# Editing a nanobody against NirD

The target was NirD, the small subunit of nitrite reductase from Silvimonas.

Target sequence: MKQFQKICALHEIPSQGARVVNTDRQSQAIALFRTADDKVYALDDHCPHKGGALSHGLVFGGAVACPLHNFKVDLATGGAMAPEQGQVPCHTVEVRDGEVWLAVS

Starting nanobody, numbered sequentially along the chain: QVKLEESGGGLVQAGRSLRLSCAASEHTDPIIWEGWFRQAPGKERESVAVIFWAQPIISYADSVKGRFTISRDNAKKTLYLQMNSLKPEDTAVYYCAALEDPGNKQLSWGQGTQVTVSS

This is the structural model for those sequences.
């Protein structure tokens, strides 16, 4: 069984936006993305092509797009969307009774 | 949260120019980036031109490089998009957007302004 940590309430993540999570146990910040239909996804807060914070991106549908280059990452898989290539590590996240839980270790 | 209002759209012949304006008000936090986006019918919204202020960096979509210019008048709190050599493919609703950094990363959008380029 994965261990989960309660991070925040769902409403603390902006719709079509992100909340950045820094933990003492990880060197890479994690971005929690909330889509318009209130699903939550967790990815490393790092753009795989040119660096920078993925949390600054544009959230539409099931993707986040870098505003500088329209580089799109699928939120469910962390994979770059064609024609781009690359991968962003995903983390398991669950929404339970309006609270967001992030899998740790 | 910043409030954004676009203006300057319209019907224009291919090869001509148009300037869009985006007036900003009510923002209280630093702007991380601001820019212009567009959405053509049946297509996803895409970035056109963005200023990322930390460096600063200005980025343009490949399809508009050399034809479009983004600029800002800080005194008027107004972002501009100068669109030269317009093509029918530029037809879209144009939106301005800005990201403020209060710790939550939520975009603010304008209402959109229609640009229609006829051949």
């Amino acid at each position: 069984m994965k261990q989960f940590q309660k991070i925040c309430a769902l409403h603390e993540i902006p719709s079509q936006g992100a909340r950045v999570v820094n933990t003492d146990r990880q060197s890479q910040a994690i971005a929690l993305f909330r889509t318009a239909d209130d699903k939550v996804y967790a990815l490393d807060d790092h753009c795989p092509h040119k660096g920078g914070a993925l949390s600054h991106g544009l959230v539409f549908g099931g993707a986040v797009a870098c505003p500088l280059h329209n580089f799109k990452v699928d939120l469910a898989t962390g994979g770059a969307m064609a024609p781009e290539q690359g991968q962003v590590p995903c983390h398991t996240v669950e929404v339970r009774d309006g609270e967001v839980w992030l899998a740790v270790s | 949260q910043v409030k954004l209002e676009e203006s300057g759209g319209g019907l224009v012949q291919a090869g001509r120019s148009l300037r869009l304006s985006c007036a900003a008000s009510e923002h209280t936090d630093p702007i991380i980036w601001e820019g212009w986006f567009r959405q053509a019918p049946g297509k996803e919204r895409e970035s056109v031109a963005v200023i990322f202020w930390a460096q600063p960096i200005i980025s343009y979509a490949d399809s508009v490089k050399g034809r479009f210019t983004i600029s800002r008048d800080n005194a008027k709190k107004t972002l501009y998009l100068q669109m030269n050599s317009l093509k029918p493919e530029d037809t879209a609703v144009y939106y301005c957007a800005a990201l403020e950094d209060p710790g939550n990363k939520q975009l603010s959008w304008g209402q959109g302004t229609q640009v229609t380029v006829s051949s």

The structures and binding outcomes here are all computed predictions, with no measured affinities behind them.

Mutant 1. The first edits to the binder were V50F/L99F/N104Y. V50 in CDR2 had rested on target L68, while L99 and N104 in CDR3 touched target H56 and P14, respectively. Predicted affinity was lower than that of the starting design. The mutant could not be placed reliably on the target. Aromatic rings may have crowded sites that suited smaller side chains, though no single edit could be blamed.

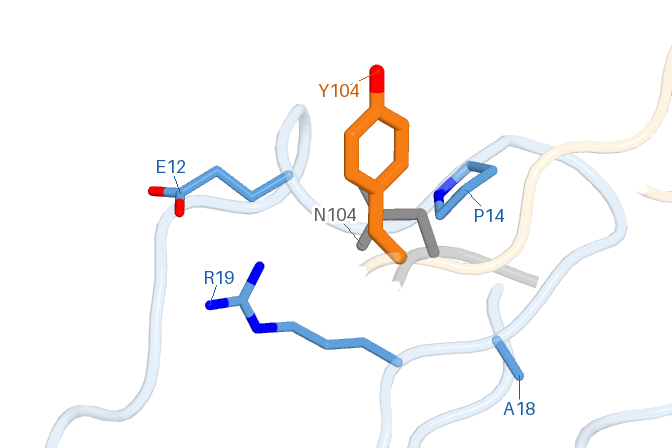
N104Y near target E12, P14, A18 and R19, with the old side chain in gray, the new one in orange and the target's residues in blue. The close-ups each come from a single predicted structure, whose polar contacts are dashed; the discussion ignores those that don't recur across predictions.

Mutant 2. In V50L/S59F/N104T, V50 and N104 were changed along with CDR2 residue S59, which had touched target L68 and hydrogen-bonded to its backbone. With these edits, predicted affinity fell, and the binding geometry became uncertain. Phenylalanine has no hydroxyl to offer a backbone, and enlarging both V50 and S59 may have left too little room for target L68.

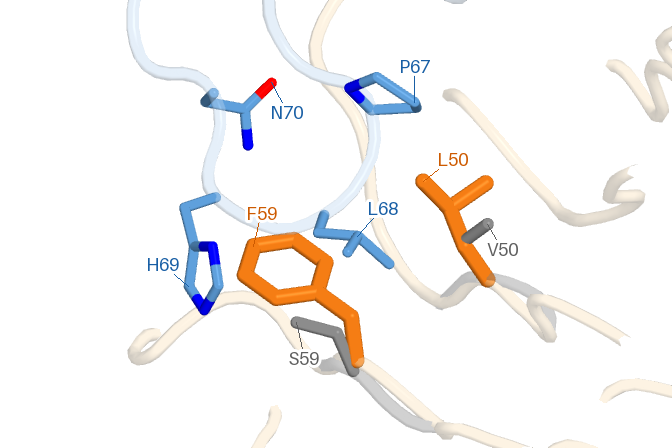
S59F and V50L by target P67, L68, H69 and N70, with the mutant overlaid on the earlier design's pose.

Mutant 3. I32K/V50D/L99Y/N104I replaced I32 of CDR1 and L99, both against target H56, as well as V50 by target L68 and N104 by target P14. In the model, this appeared to impair binding, and no dependable complex emerged. Burying a charge costs it its surrounding water, so lysine and aspartate were plausibly poor substitutes for nonpolar contacts.

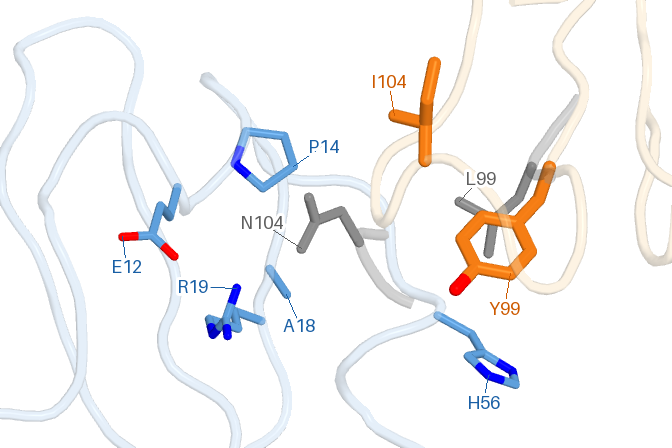
L99Y and N104I near target E12, P14, A18, R19 and H56, superimposed on the earlier design's pose.

Mutant 4. L99R alone changed the CDR3 leucine that lay against target H56. The predicted interface was likely worse than that of the starting design, which remained the best design so far. Its arrangement on the target was unresolved. This edit was enough to do harm by itself, perhaps because a long, charged side chain could not fit where leucine had nestled against the histidine.

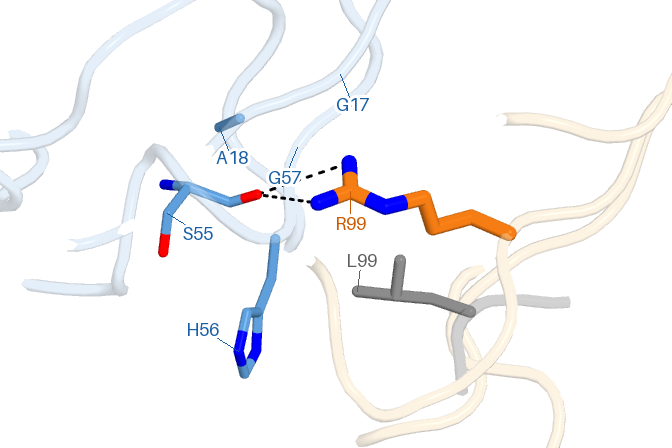
L99R beside target G17, A18, S55, H56 and G57.

Mutant 5. V50I/F52R/L99P/L107F altered V50 by target L68, F52 (CDR2) and L99 by target H56, and L107 (CDR3) by target L58. When evaluated, this binder was predicted to bind more weakly than the start, with no trustworthy placement. Arginine put a charge in place of an aromatic contact and proline may have distorted CDR3, but their effects could not be separated from the rest.

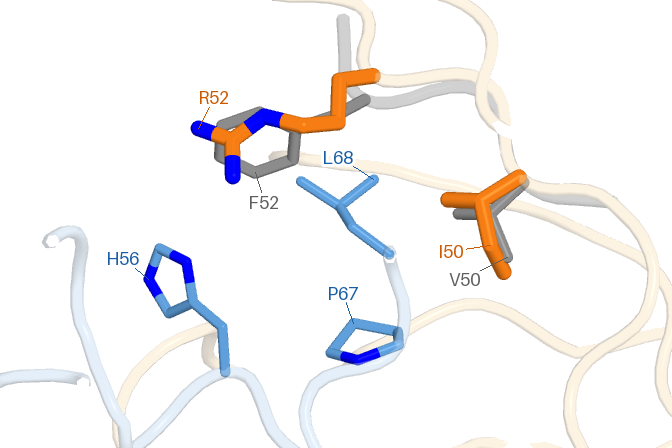
F52R and V50I near target H56, P67 and L68, laid over the earlier design's pose.

Mutant 6. Next came I32V/P102D/K105Y. I32 had touched target H56, and P102 in CDR3 had no lasting contact. K105, also in CDR3, had lain against target A18, S55 and H56, its backbone hydrogen-bonded to that of A18. The mutant was predicted to bind far better and became the best design so far. V32 stayed on target H56, and D102 remained off the target. Y105 kept the backbone bond and leaned on target V20, S55 and H56. Binder N104 now also touched target R19 and hydrogen-bonded to the backbone of target E12. An uncharged side chain may have suited the surface around V20, although the credit belonged to the edits jointly.

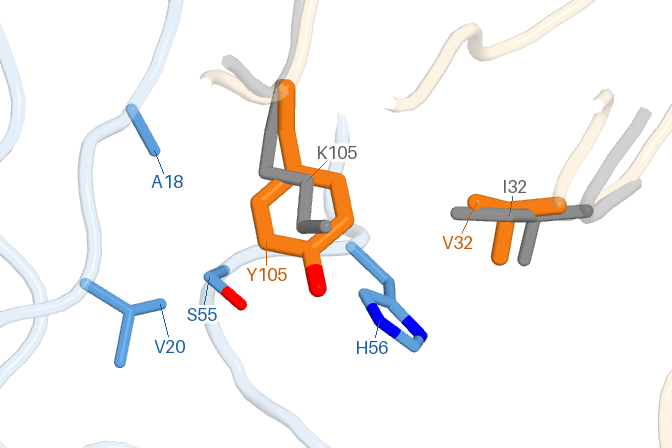
K105Y and I32V with target A18, V20, S55 and H56.

Mutant 7. L99S/N104D/Y105R/L107V reworked the CDR3 residues facing target H56 (L99), E12, P14 and R19 (N104), A18, V20, S55 and H56 (Y105), and L58 (L107). Its predicted affinity seemed far lower than that of the best design so far, and the model gave no credible complex. Shortening both leucines while adding charges probably removed much of the loop's nonpolar fit.

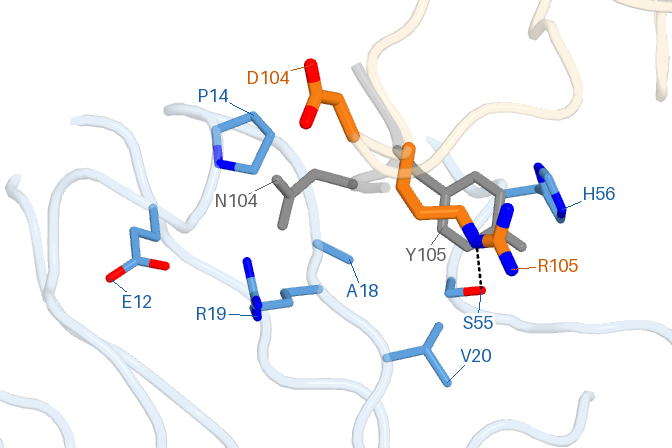
Y105R and N104D among target E12, P14, A18, R19, V20, S55 and H56.

Mutant 8. N104D was then made alone, at the asparagine that touched target P14 and R19 and hydrogen-bonded to the backbone of target E12. Through this edit, modeled affinity fell. D104 still touched both residues and formed a salt bridge with target R19, but the bond to E12 was gone. Aspartate cannot donate a hydrogen bond as asparagine does, and its charge may have been unwelcome near the acidic E12. A new salt bridge was evidently no guarantee of a gain.

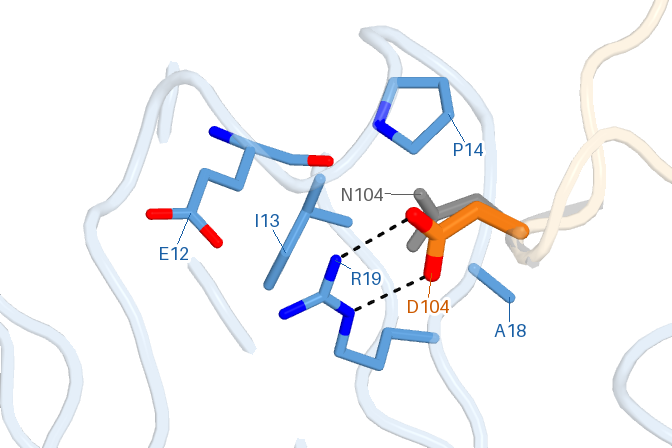
N104D near target E12, I13, P14, A18 and R19.

Mutant 9. W33E/L99S/N104I/Y105S combined changes at the CDR3 contacts L99, N104 and Y105 with one in CDR1, where W33 had hydrogen-bonded to the backbone of target H56 and rested on target L58 and P67. The edits appeared to impair modeled binding severely, leaving the binder's position in doubt. Tryptophan offers a broad nonpolar face and a hydrogen-bond donor, and glutamate offers neither. That loss was a plausible contributor among several.

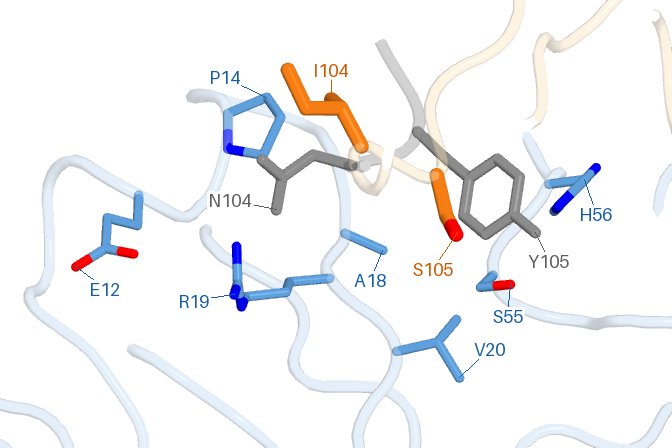
Y105S and N104I near target E12, P14, A18, R19, V20, S55 and H56.

Mutant 10. V32I/E34I/L99K/N104D changed V32 and L99, both on target H56, N104 by target E12, P14 and R19, and the CDR1 residue E34, which had no regular partner. The computed interface was likely far worse than that of the best design so far, and no reliable structure was obtained for it. N104D had already been unfavorable alone, and lysine at 99 may have repeated the trouble seen with arginine.

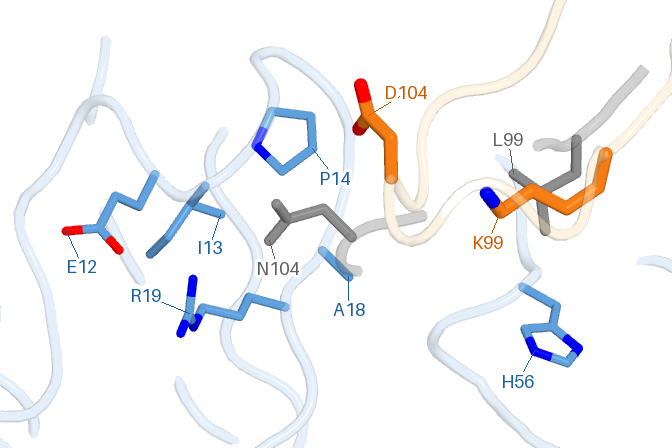
N104D and L99K with target E12, I13, P14, A18, R19 and H56.

Mutant 11. In D29G/P56G/I58T/Q106R, only the CDR3 residue Q106 had touched the target, at P14. The binder's D29 in CDR1 and its P56 and I58 in CDR2 had made no persistent contact. This binder was predicted to bind more strongly, and it became the best design so far with all its edits. R106 still lay against target P14, and the other edited positions stayed clear. The contacts did not explain the gain, though the glycines may have let the loops settle differently.

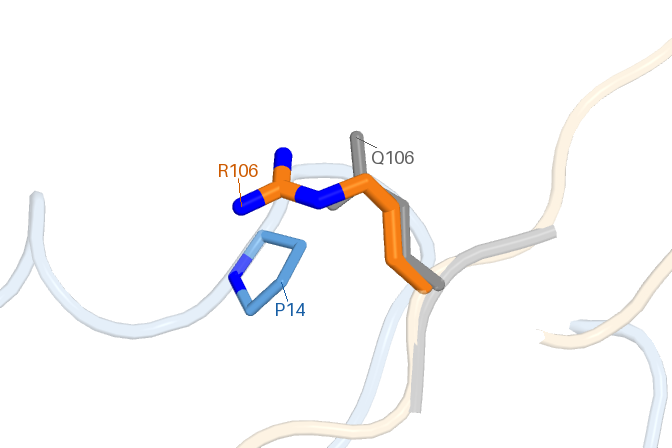
Q106R next to target P14.

Mutant 12. F52W/L99I/R106Q changed F52, by now against target P67 and L68, along with L99 on target H56 and R106 on target P14. The mutant was predicted to bind far worse. Yet W52 kept the old contacts and also touched and hydrogen-bonded to target H56, while I99 and Q106 retained their partners. These contacts gave no explanation for the drop. Strain from the larger ring or the differently branched isoleucine was one possibility.

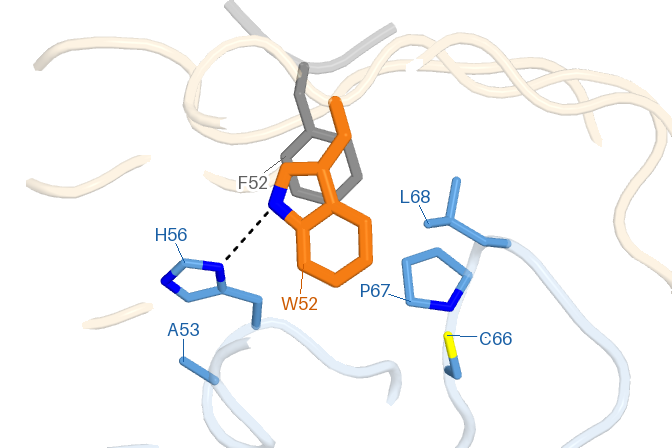
F52W among target A53, H56, C66, P67 and L68.

Mutant 13. V50N/F52M/S59G/Y105L altered V50 and F52, which covered target P67 and L68, S59 on target L68, and Y105 against target A18, V20, S55 and H56. Predicted affinity was seemingly far below that of the best design so far, and the binder found no well-defined position. The CDR2 edits may together have dismantled the cover over target L68, so leucine at 105 could not be judged separately.

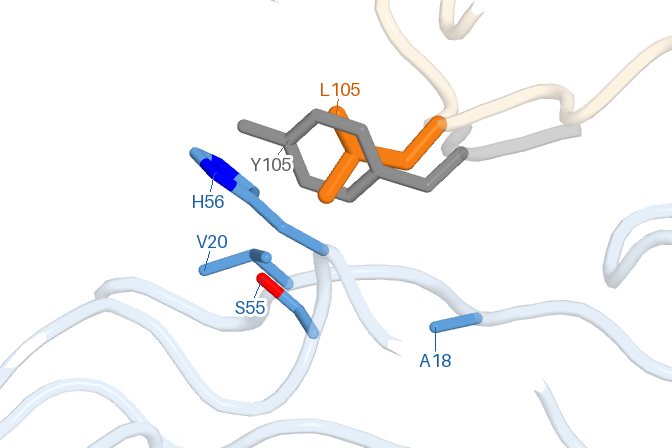
Y105L by target A18, V20, S55 and H56.

Mutant 14. Y105V alone replaced the tyrosine that touched target A18, V20, S55 and H56 and bonded backbone to backbone with A18. With this edit, predicted affinity rose, and the mutant became the best design so far. V105 gave up target V20 but kept the rest, including the backbone bond. Binder D101 now touched and hydrogen-bonded to target H56, and framework S47 met target L68. Meanwhile, binder E44 lost its salt bridge to target K72, F52 left target L68, and N104 lost its bond to target E12. Valine favors an extended backbone, which may have supported pairing with the target strand, and its small size may have let CDR3 settle closer to H56.

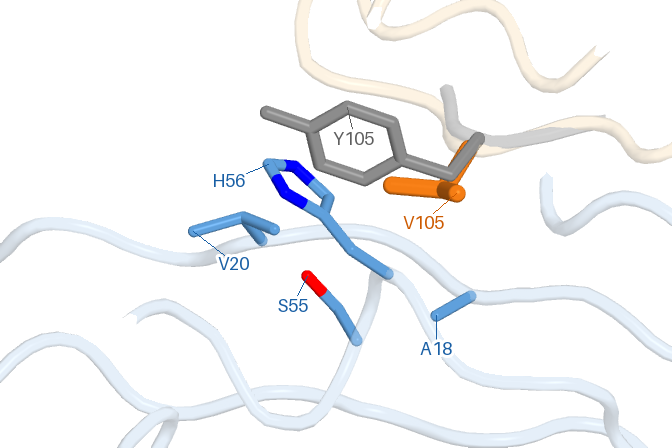
Y105V against target A18, V20, S55 and H56.

Mutant 15. L107W enlarged the CDR3 leucine that sat on target L58. In the model, it appeared to impair binding greatly. W107 touched target L58 and P67 and hydrogen-bonded to the backbone of target H56. Binder W33 lost its own bond to that backbone and its contact with L58, shifting to the H56 side chain and target L68, while binder S47 lost touch with L68. The new tryptophan had probably displaced the existing one from a site with room for just one.

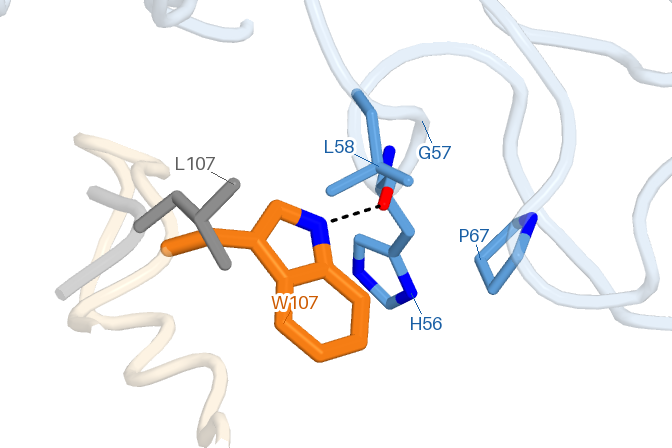
L107W with target H56, G57, L58 and P67.

Mutant 16. V32L/W33H/D101H/R106I changed the binder's V32, W33 and D101, all engaged with target H56, and R106 on target P14. W33 had also covered target L58 and P67. The predicted interface was likely much poorer than that of the best design so far, with no convincing arrangement of the chains. Histidine at 33 may have been too small to span the nonpolar patch, while the other edits may have unsettled its surroundings.

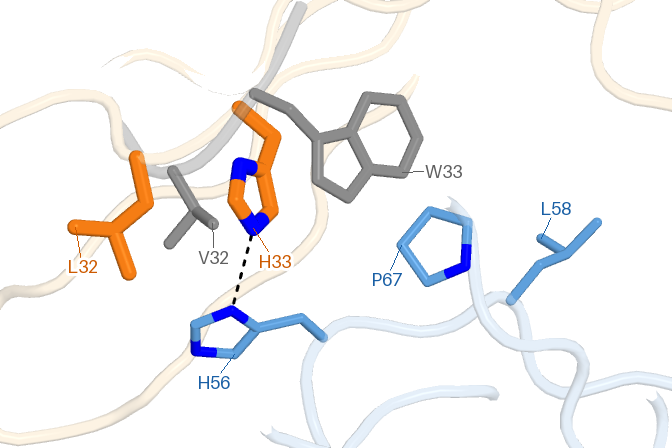
W33H and V32L near target H56, L58 and P67.

Mutant 17. Q55T/D101Y/L107W changed Q55 in CDR2, which had no stable contact, D101, hydrogen-bonded to target H56, and L107 on target L58. On evaluation, it was predicted to bind far more weakly. T55 stayed off the target, and Y101 left H56 for target V20. W107 touched target G57 and L58 and bonded to the G57 backbone. Binder W33 again lost its H56 backbone bond and its L58 contact, and framework F37 also left L58. New contacts from binder E44 to target F60, and from binder S47 to target P67 and N70, apparently did not compensate. As in mutant 15, crowding at 107 was a likely cause.

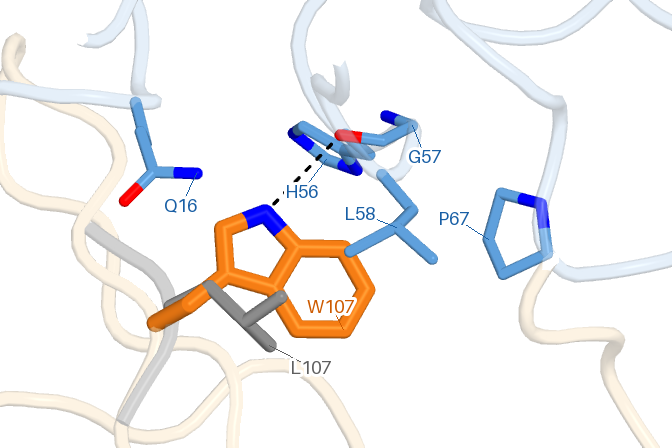
L107W among target Q16, H56, G57, L58 and P67.

Mutant 18. L99R/D101L/V105Y/R106P altered the CDR3 residues L99 and D101 at target H56, V105 along target A18, S55 and H56, and R106 at target P14. The mutant was predicted to bind far worse and could not be positioned with any certainty. L99R had been harmful alone, and V105Y undid an earlier gain. Leucine also lacked the hydrogen-bonding side chain of D101, and proline may have bent the loop.

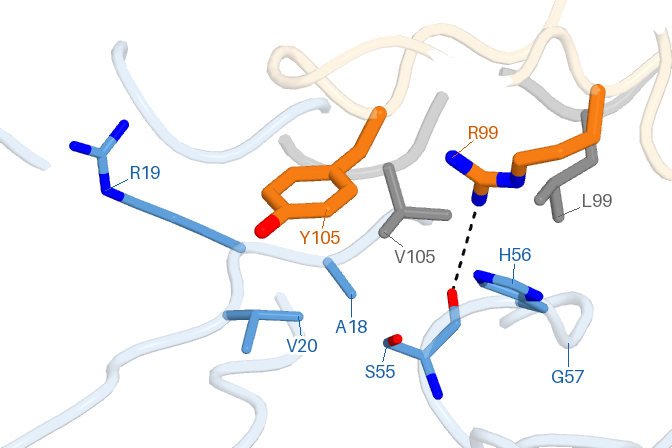
V105Y and L99R near target A18, R19, V20, S55, H56 and G57.

Mutant 19. E34M replaced the CDR1 glutamate beside W33, which had made no sustained contact with the target. Predicted affinity seemed about the same as that of the best design so far, so the edit was not kept. M34 made no lasting contact either, which probably explains why removing the charge mattered so little.

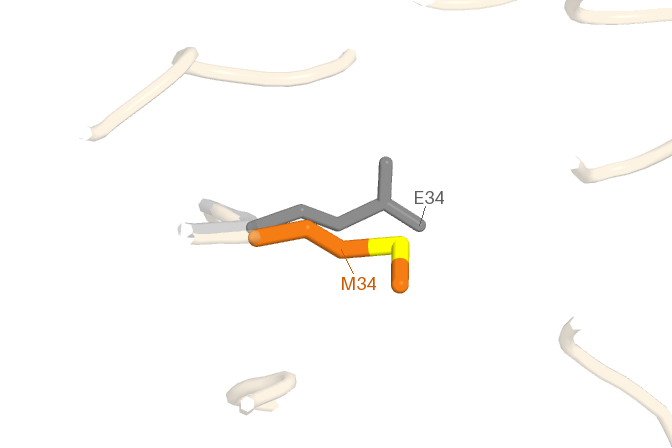
E34M, with no target residue close enough to be drawn.

The best design overall was mutant 14, which carried D29G/I32V/P56G/I58T/P102D/K105V/Q106R relative to the start. It was predicted to bind far better than the starting nanobody, and its interface was modeled with confidence.

Final sequence: QVKLEESGGGLVQAGRSLRLSCAASEHTGPIVWEGWFRQAPGKERESVAVIFWAQGITSYADSVKGRFTISRDNAKKTLYLQMNSLKPEDTAVYYCAALEDDGNVRLSWGQGTQVTVSS

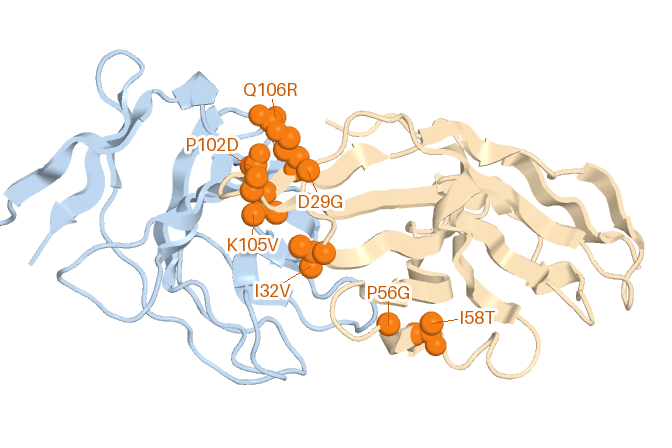
The whole final complex, with the target in pale blue, the binder in pale orange and the side chains that differ from the start as orange spheres.

The predictions favored a binder that surrounded target H56 with compact nonpolar side chains at V32, L99 and V105, and with hydrogen bonds from D101 to the histidine and from W33 to its backbone. Every mutant that replaced L99 fared worse, although only arginine was tested alone. Along the target strand, the backbones of binder G103 and V105 paired with target V20 and A18, and valine was preferred to tyrosine at 105. Binder N104 and R106 flanked target P14, with neutral asparagine preferred to aspartate.

On the nonpolar patch, the predictions favored keeping binder W33, F37 and L107 against target L58. Target P67 and L68 were met by binder V50, with S59 on L68 and S47 hydrogen-bonding to their backbone, though these preferences were never tested singly. They argued against a charge at 99 or 104, tryptophan at 107, and adding a hydrogen bond or salt bridge at the expense of the existing fit.